User: A histidine on a strand of the DUF2242 domain-containing protein marks a site that also takes in a loop and a helix. How does this nanobody meet it?

Target: MFRSRLLRLSAVATLLAVAGCSTAPAPVYRLESFEAETPFQYHSDLPPLVLCEYGKRALLSQAYEVDASVPSNIRGSKFFQPQAEQQVQLRITLTCMGTGRDTTIYANALQTRYELKAGGSSTGLSVSGLGSISVPWPTDKNSLVKVGEETIADADFYRRLFVLIENLAE

Starting nanobody: DVQLQASGGGSVQAGGSLRLSCVASQNIFEVSISGWYRQVPGSQRERVALISGDFALYAGSVEGRFTISRDNAKNSIYLQMNNLKPEDSAVYYCRAKGRGSYWGQGTQVTVSS

The predicted pose of the binder on its target:
Amino acid sequence: MFRSRLLRLSAVATLLAVAGCSTAPAPVYRLESFEAETPFQYHSDLPPLVLCEYGKRALLSQAYEVDASVPSNIRGSKFFQPQAEQQVQLRITLTCMGTGRDTTIYANALQTRYELKAGGSSTGLSVSGLGSISVPWPTDKNSLVKVGEETIADADFYRRLFVLIENLAE
Amino acid sequence: DVQLQASGGGSVQAGGSLRLSCVASQNIFEVSISGWYRQVPGSQRERVALISGDFALYAGSVEGRFTISRDNAKNSIYLQMNNLKPEDSAVYYCRAKGRGSYWGQGTQVTVSS
């Protein structure tokens, strides 16, 4: 009887110790791994400015508004309305780097989400004790409120973009 | 270095089918833009199909008839060619493009009218 009670007590203590170990998520900076090869880049034997010209054409072909005032740094923006009260903006930056016929194109895509809400976010920010805050009067008008912004990390998003660029470059 | 080996060519009647295979010496197809090209003597090599991940693009002349696919477990890409026409006769080449550009040896496809 005594040995079986000790074994049961030890098992319960072990389970409780495990249950108590994970109460908060790790800080985001600890999750960043900094890998050498990522889906956010594509190698080419075209010169950098030639490759970025095709990058510009790829974005234009998909109805992006493009800023190419820096020829090696192409910025595109496109708005989507997946539902009547939601708006999404995609912002894509293409950067072409290299020498001669040894070029890498890098892509970064941001997704910004907006929702149509009646006065909600302005009111929430107004109750902050951090400084002098101007509180807009509530109106009957709705406003688009930014509800999130994140880097698109989906590899297939970038693969689709790079296949389009490769297809145009041929 | 990466080596590609294409196979599966041959002779068929118009309307027939063939399946081309391309095997890599390393796992290159998961991380590359890959595809099939063809060349008729005296002409430039033309793109037939591209694949990256699960996304594929086709030349207009083969769309709806040809299907490119990828099998990472076998380090392979395939080209299923259906409803073949005499104008599809060519030497077919596979390609993988990543940190380098690698070409397979050609495989002859001949379509008789």

Advisor: Binder R99, in CDR3, rests on that histidine, target H43, while CDR1, CDR2 and the framework reach the helix. Numbering is sequential along each chain, not by an antibody scheme. All structures and binding outcomes here are computed, and none is confirmed by measurement.

User: What is the outcome of F to I at position 55 with R to Y at position 99?

Advisor: Predicted binding improves, making this the baseline. In CDR2, I55 still lies against target R160 and V163. Y99 trades a salt bridge to target E37 and contact with H43 for backbone hydrogen bonds to E37 and T104 and packing against Q41. The pose shifts, bringing CDR1 onto the target loop, so neither change alone earns the credit.

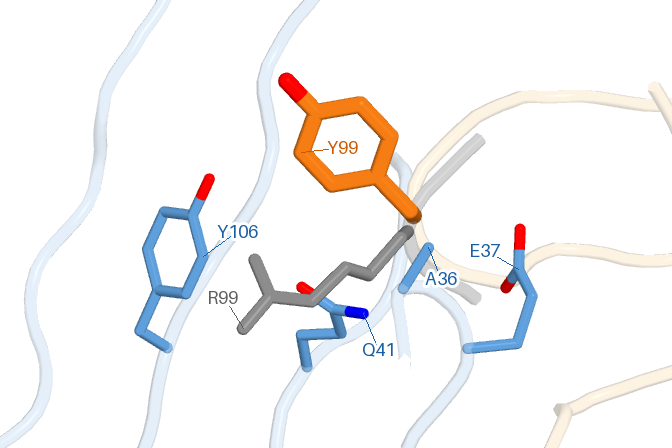
R to Y at position 99 near target E37 and Q41, with the old side chain gray, the new orange and the target blue. Throughout, dashed lines are the polar contacts of just the one model drawn; the text follows the consensus of the predictions, so the two can differ.

User: Which way does affinity move with I to L at position 28 and G to P at position 53?

Advisor: Sharply downward in the prediction, with no reliable pose. Binder I28 leans on target E37, and G53 grazes target R159. Proline may distort CDR2, though its effect is not isolated.

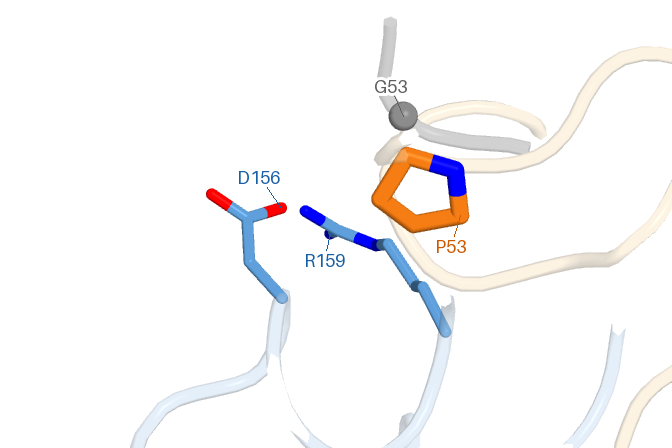
G to P at position 53, near target D156 and R159.

User: Does binding go down after S to D at position 101?

Advisor: Yes, predicted binding falls steeply, and the binder cannot be placed with confidence. In CDR3, S101 sits against target H43. A carboxylate may be too costly to shield from water there.

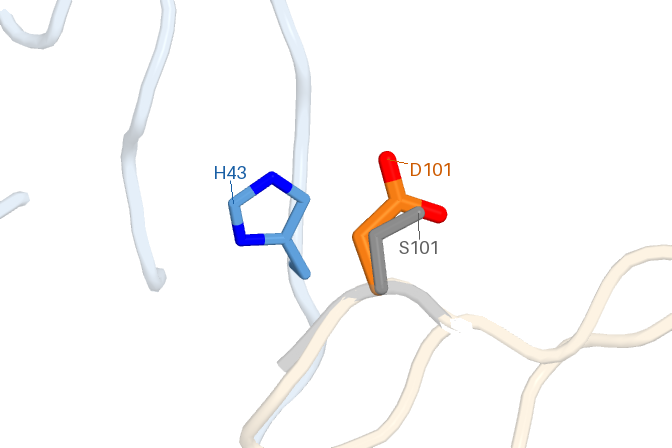
S to D at position 101, beside target H43.

User: Is the target held less tightly after E to N at position 30, S to L at position 52 and Y to H at position 102?

Advisor: Yes, far less tightly as modelled, with no dependable pose. In the baseline, the binder's E30 backbone bonds to target R159, S52 skims the helix, and Y102 hydrogen-bonds to target E37. The cause cannot be singled out.

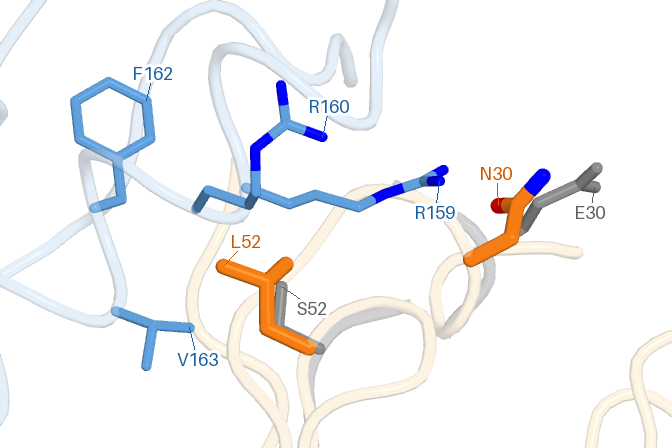
S to L at position 52 and E to N at position 30, near target R159 and V163.

User: How about I to L at position 33, I to V at position 55 and Y to F at position 102?

Advisor: Predicted binding is badly impaired, and the pose is uncertain. Leucine reshapes the CDR1 contact with target Y42 and F162, valine shortens a helix contact, and phenylalanine lacks the hydroxyl to bond with target E37. Any could matter.

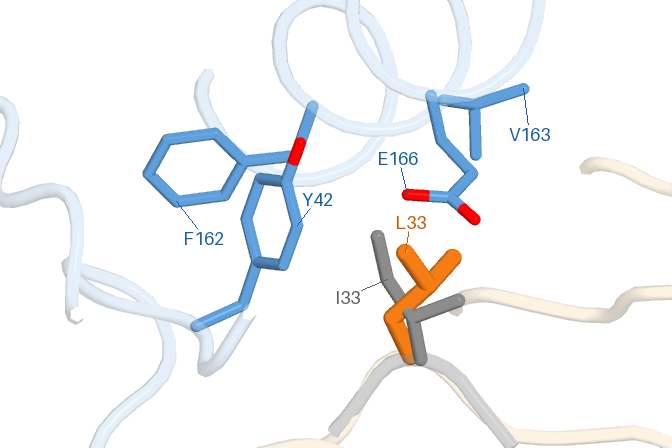
I to L at position 33, near target Y42 and F162.

User: Where does affinity go with S to K at position 52 alone?

Advisor: Far down by prediction, leaving no trustworthy pose. This CDR2 serine lightly meets target R159 and V163, so lysine probably brings positive charge too near the arginine and a nonpolar surface.

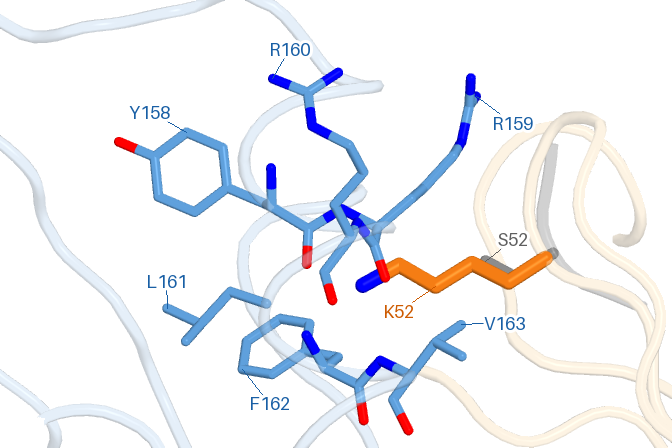
S to K at position 52, near target R159, F162 and V163.

User: Does binding drop with G to A at position 100?

Advisor: No, it is predicted to rise, and the alanine is carried forward. This CDR3 glycine brushes target E37 and H43, and alanine brushes only H43. The contacts do not explain the gain.

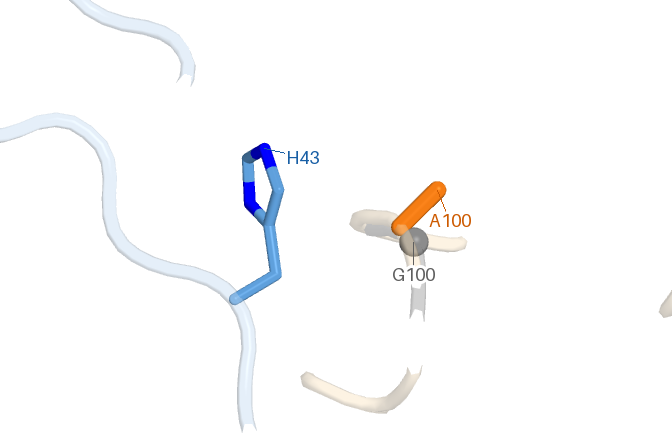
G to A at position 100, beside target H43.

User: Is the hold looser after Q to R at position 26, I to V at position 33 and G to A at position 98?

Advisor: Yes, it is expected to be much looser, with no credible pose. Binder Q26 hardly reaches target E37, but I33 meets the target's aromatic pair, and G98 bonds backbone to backbone with target H43. Thinner packing or a crowded strand pairing could be responsible.

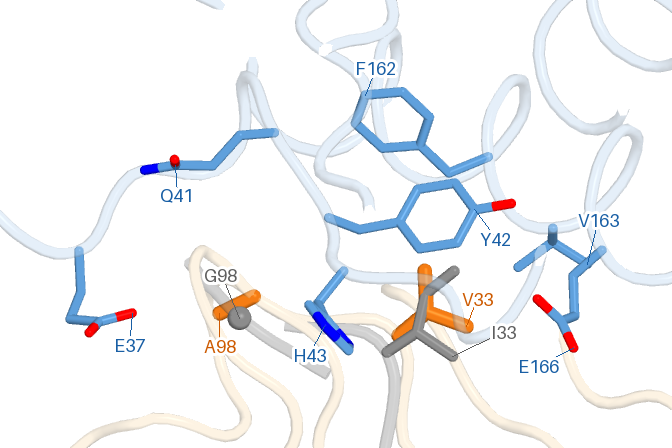
I to V at position 33 and G to A at position 98, near target Y42, H43 and F162.

User: What follows from I to F at position 33, S to E at position 52 and Y to F at position 102?

Advisor: Greatly impaired predicted binding, without a reliable pose. A rigid ring may crowd target Y42 and F162, glutamate puts charge near target V163, and the hydroxyl facing target E37 is again missing.

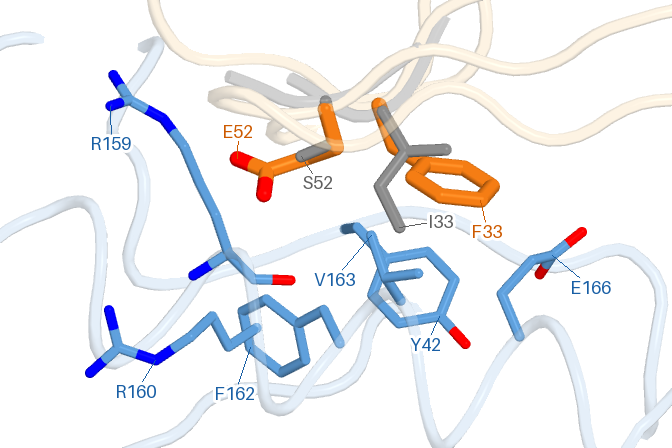
I to F at position 33 and S to E at position 52, near target Y42, R159 and F162.

User: Which direction does affinity take with I to V at position 33, R to Y at position 95 and Y to Q at position 99?

Advisor: Steeply downward as computed, with placement uncertain. Besides trimming position 33, this removes the CDR3 charge that pairs with target D45 and the ring resting on target Q41. Their shares are unknown.

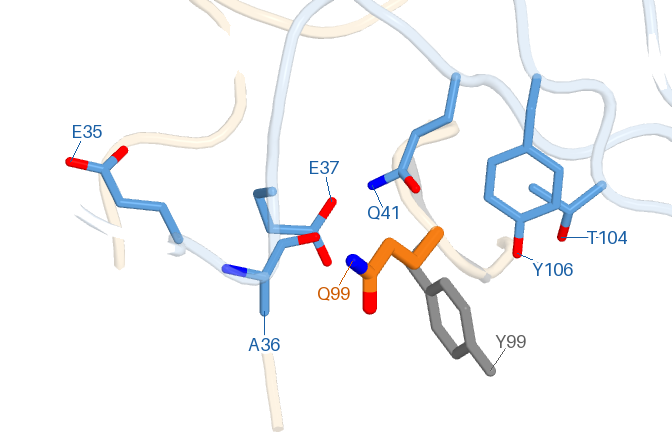
Y to Q at position 99, near target E37, Q41 and T104.

User: Does binding fall after E to A at position 30 and Y to H at position 102?

Advisor: Yes, predicted binding falls. Binder A30 keeps the backbone bond to target R159. H102 still hydrogen-bonds to target E37 but no longer packs against it, suggesting that the larger ring contributes.

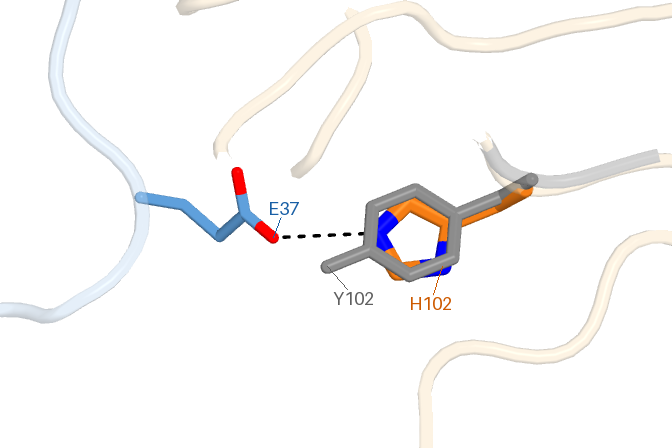
Y to H at position 102, beside target E37.

User: Is the target bound less tightly after V to A at position 31, R to K at position 95 and S to D at position 101?

Advisor: Yes, much less tightly by prediction, with no clear pose. Binder V31 covers target E37, T38 and P39, and R95 pairs with target D45. Shorter replacements may fall short, but the aspartate is already damaging alone.

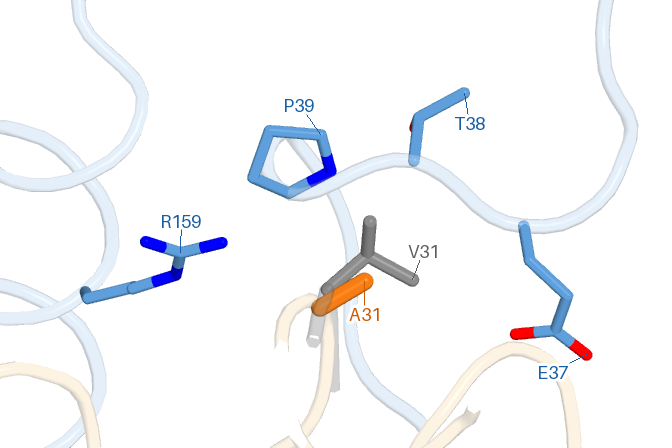
V to A at position 31, near target E37, T38 and P39.

User: How does binding fare with I to L at position 33, S to Q at position 52 and L to E at position 57?

Advisor: Far worse as modelled, with no convincing pose. In CDR2, L57 lies on target V163 and N167, where a charge probably fits poorly, though the other changes also face the helix.

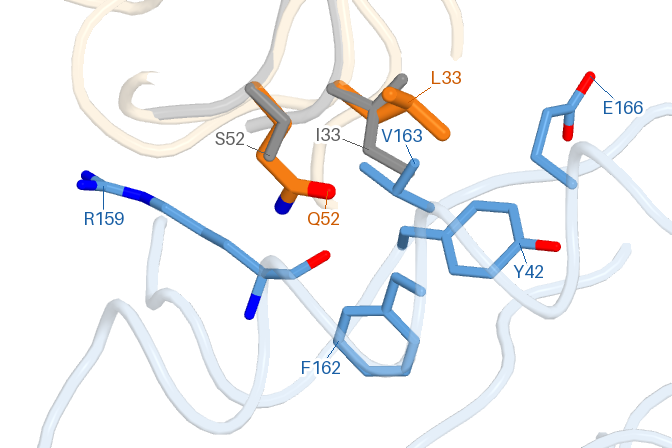
I to L at position 33 and S to Q at position 52, near target Y42, R159 and F162.

User: Which way does affinity go with V to S at position 31, I to M at position 33 and S to F at position 52?

Advisor: Upward in the prediction, and this variant becomes the baseline. Binder S31 exchanges some loop packing for a hydrogen bond to the target's E37 backbone. Flexible M33 keeps target Y42 and F162 and adds V163 and E166. F52 spreads over target P39, R159, F162 and V163, plausibly filling space that serine leaves empty. The credit belongs to the combination.

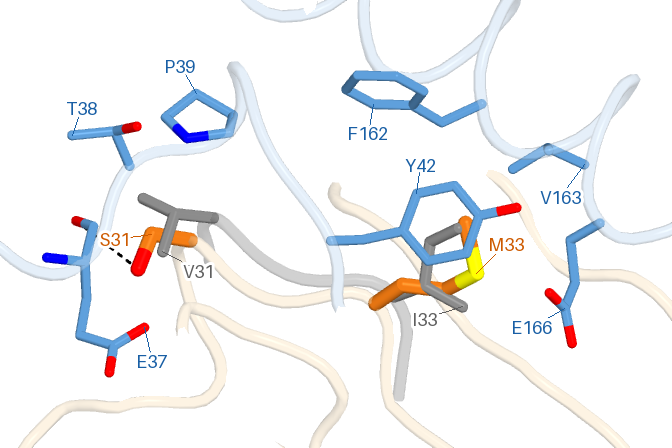
I to M at position 33 and V to S at position 31, near target E37, Y42 and F162.

User: Does binding decline with D to R at position 54, K to W at position 97 and A to D at position 100?

Advisor: Yes, predicted binding plunges, and no pose is dependable. Binder D54 and A100 make little contact, whereas K97 lies along target Y42 and H43 and salt-bridges to E166. Losing that lysine is a plausible cause.

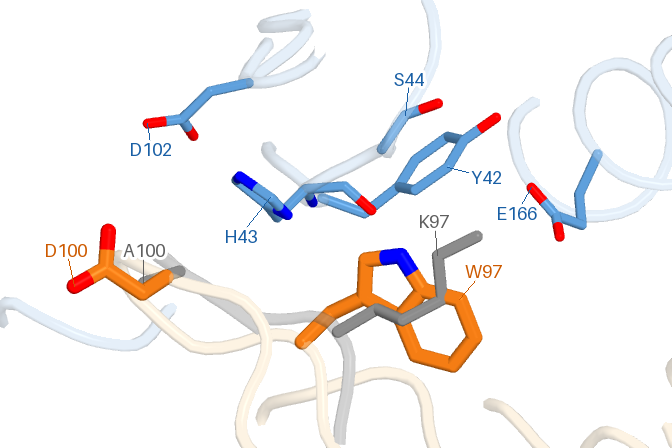
K to W at position 97 and A to D at position 100, near target Y42, H43 and E166.

User: Is the grip weaker after F to S at position 29?

Advisor: Yes, the modelled grip is far weaker. Binder F29 has no lasting target contact. Serine hydrogen-bonds to target E37 and H43, but the pose shifts and binder I28, E30 and S31 lose baseline contacts. The ring may support the shape of CDR1.

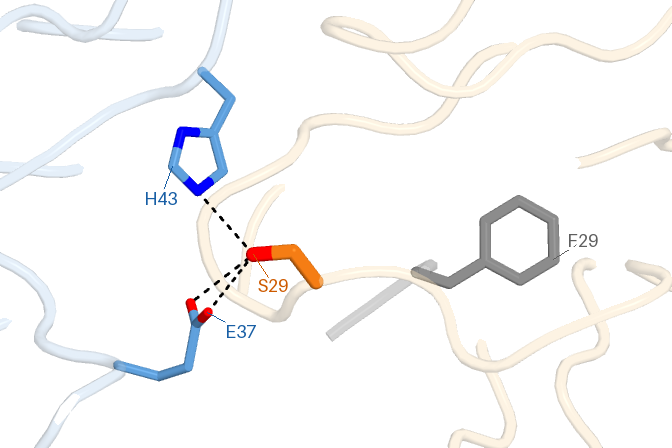
F to S at position 29, near target E37 and H43.

User: What results from E to A at position 30, D to R at position 54 and S to K at position 101?

Advisor: Severely impaired predicted binding. Binder R54 gains a salt bridge to target D156, but A30 loses target R159, K101 loses target H43, and several CDR1 contacts with the loop disappear. The new bridge apparently cannot compensate.

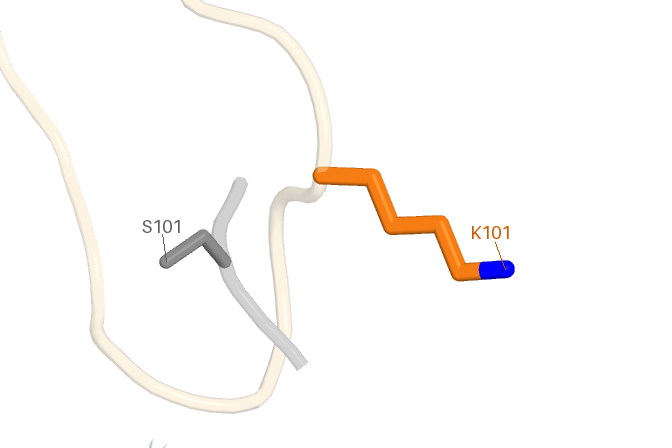
S to K at position 101, with no target residue close enough to draw.

User: Where does affinity move with G to N at position 98?

Advisor: Far downward as computed. The backbone bond to target H43 survives, yet CDR1 loses contacts with target E37 and R159, and binder D54 approaches the like-charged target D156. A side chain here may disturb how the binder sits.

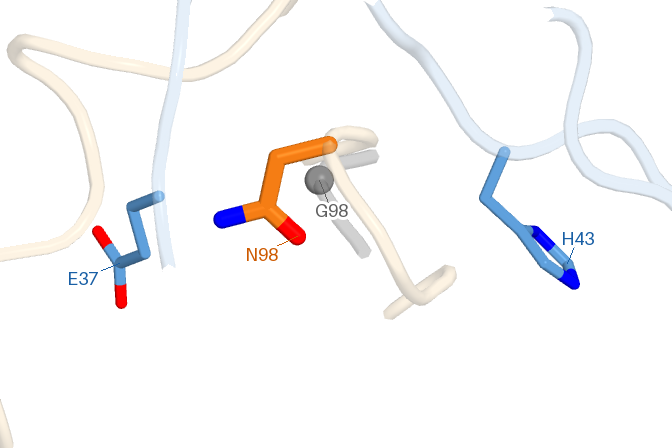
G to N at position 98, near target E37 and H43.

User: Which design is best overall, and what does this target want?

Advisor: The best carries S31, M33, F52, I55, Y99 and A100. It is predicted to bind far better than the start, with a confidently modelled interface.

Final nanobody: DVQLQASGGGSVQAGGSLRLSCVASQNIFESSMSGWYRQVPGSQRERVALIFGDIALYAGSVEGRFTISRDNAKNSIYLQMNNLKPEDSAVYYCRAKGYASYWGQGTQVTVSS

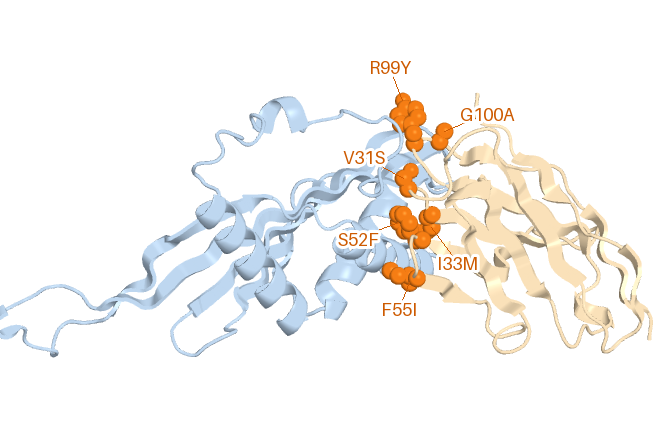
The final complex, with the target pale blue, the binder pale orange and side chains that differ from the start as orange spheres.

The predictions favor nonpolar cover of the target helix around F162 and V163, supplied by binder M33, F52, I55 and L57. Around it, they favor positive binder residues: R47 facing target E166 and E170, R95 facing D45, and K97 facing E166. At target H43 they favor the small binder residues G98, A100 and S101, and at target E37, hydrogen bonds from binder S31, Y99 and Y102.

Single changes argue against lysine at binder position 52, aspartate at 101, asparagine at 98 and serine in place of F29. Apart from A100, the other preferences rest on contacts and combined changes, so they are less certain.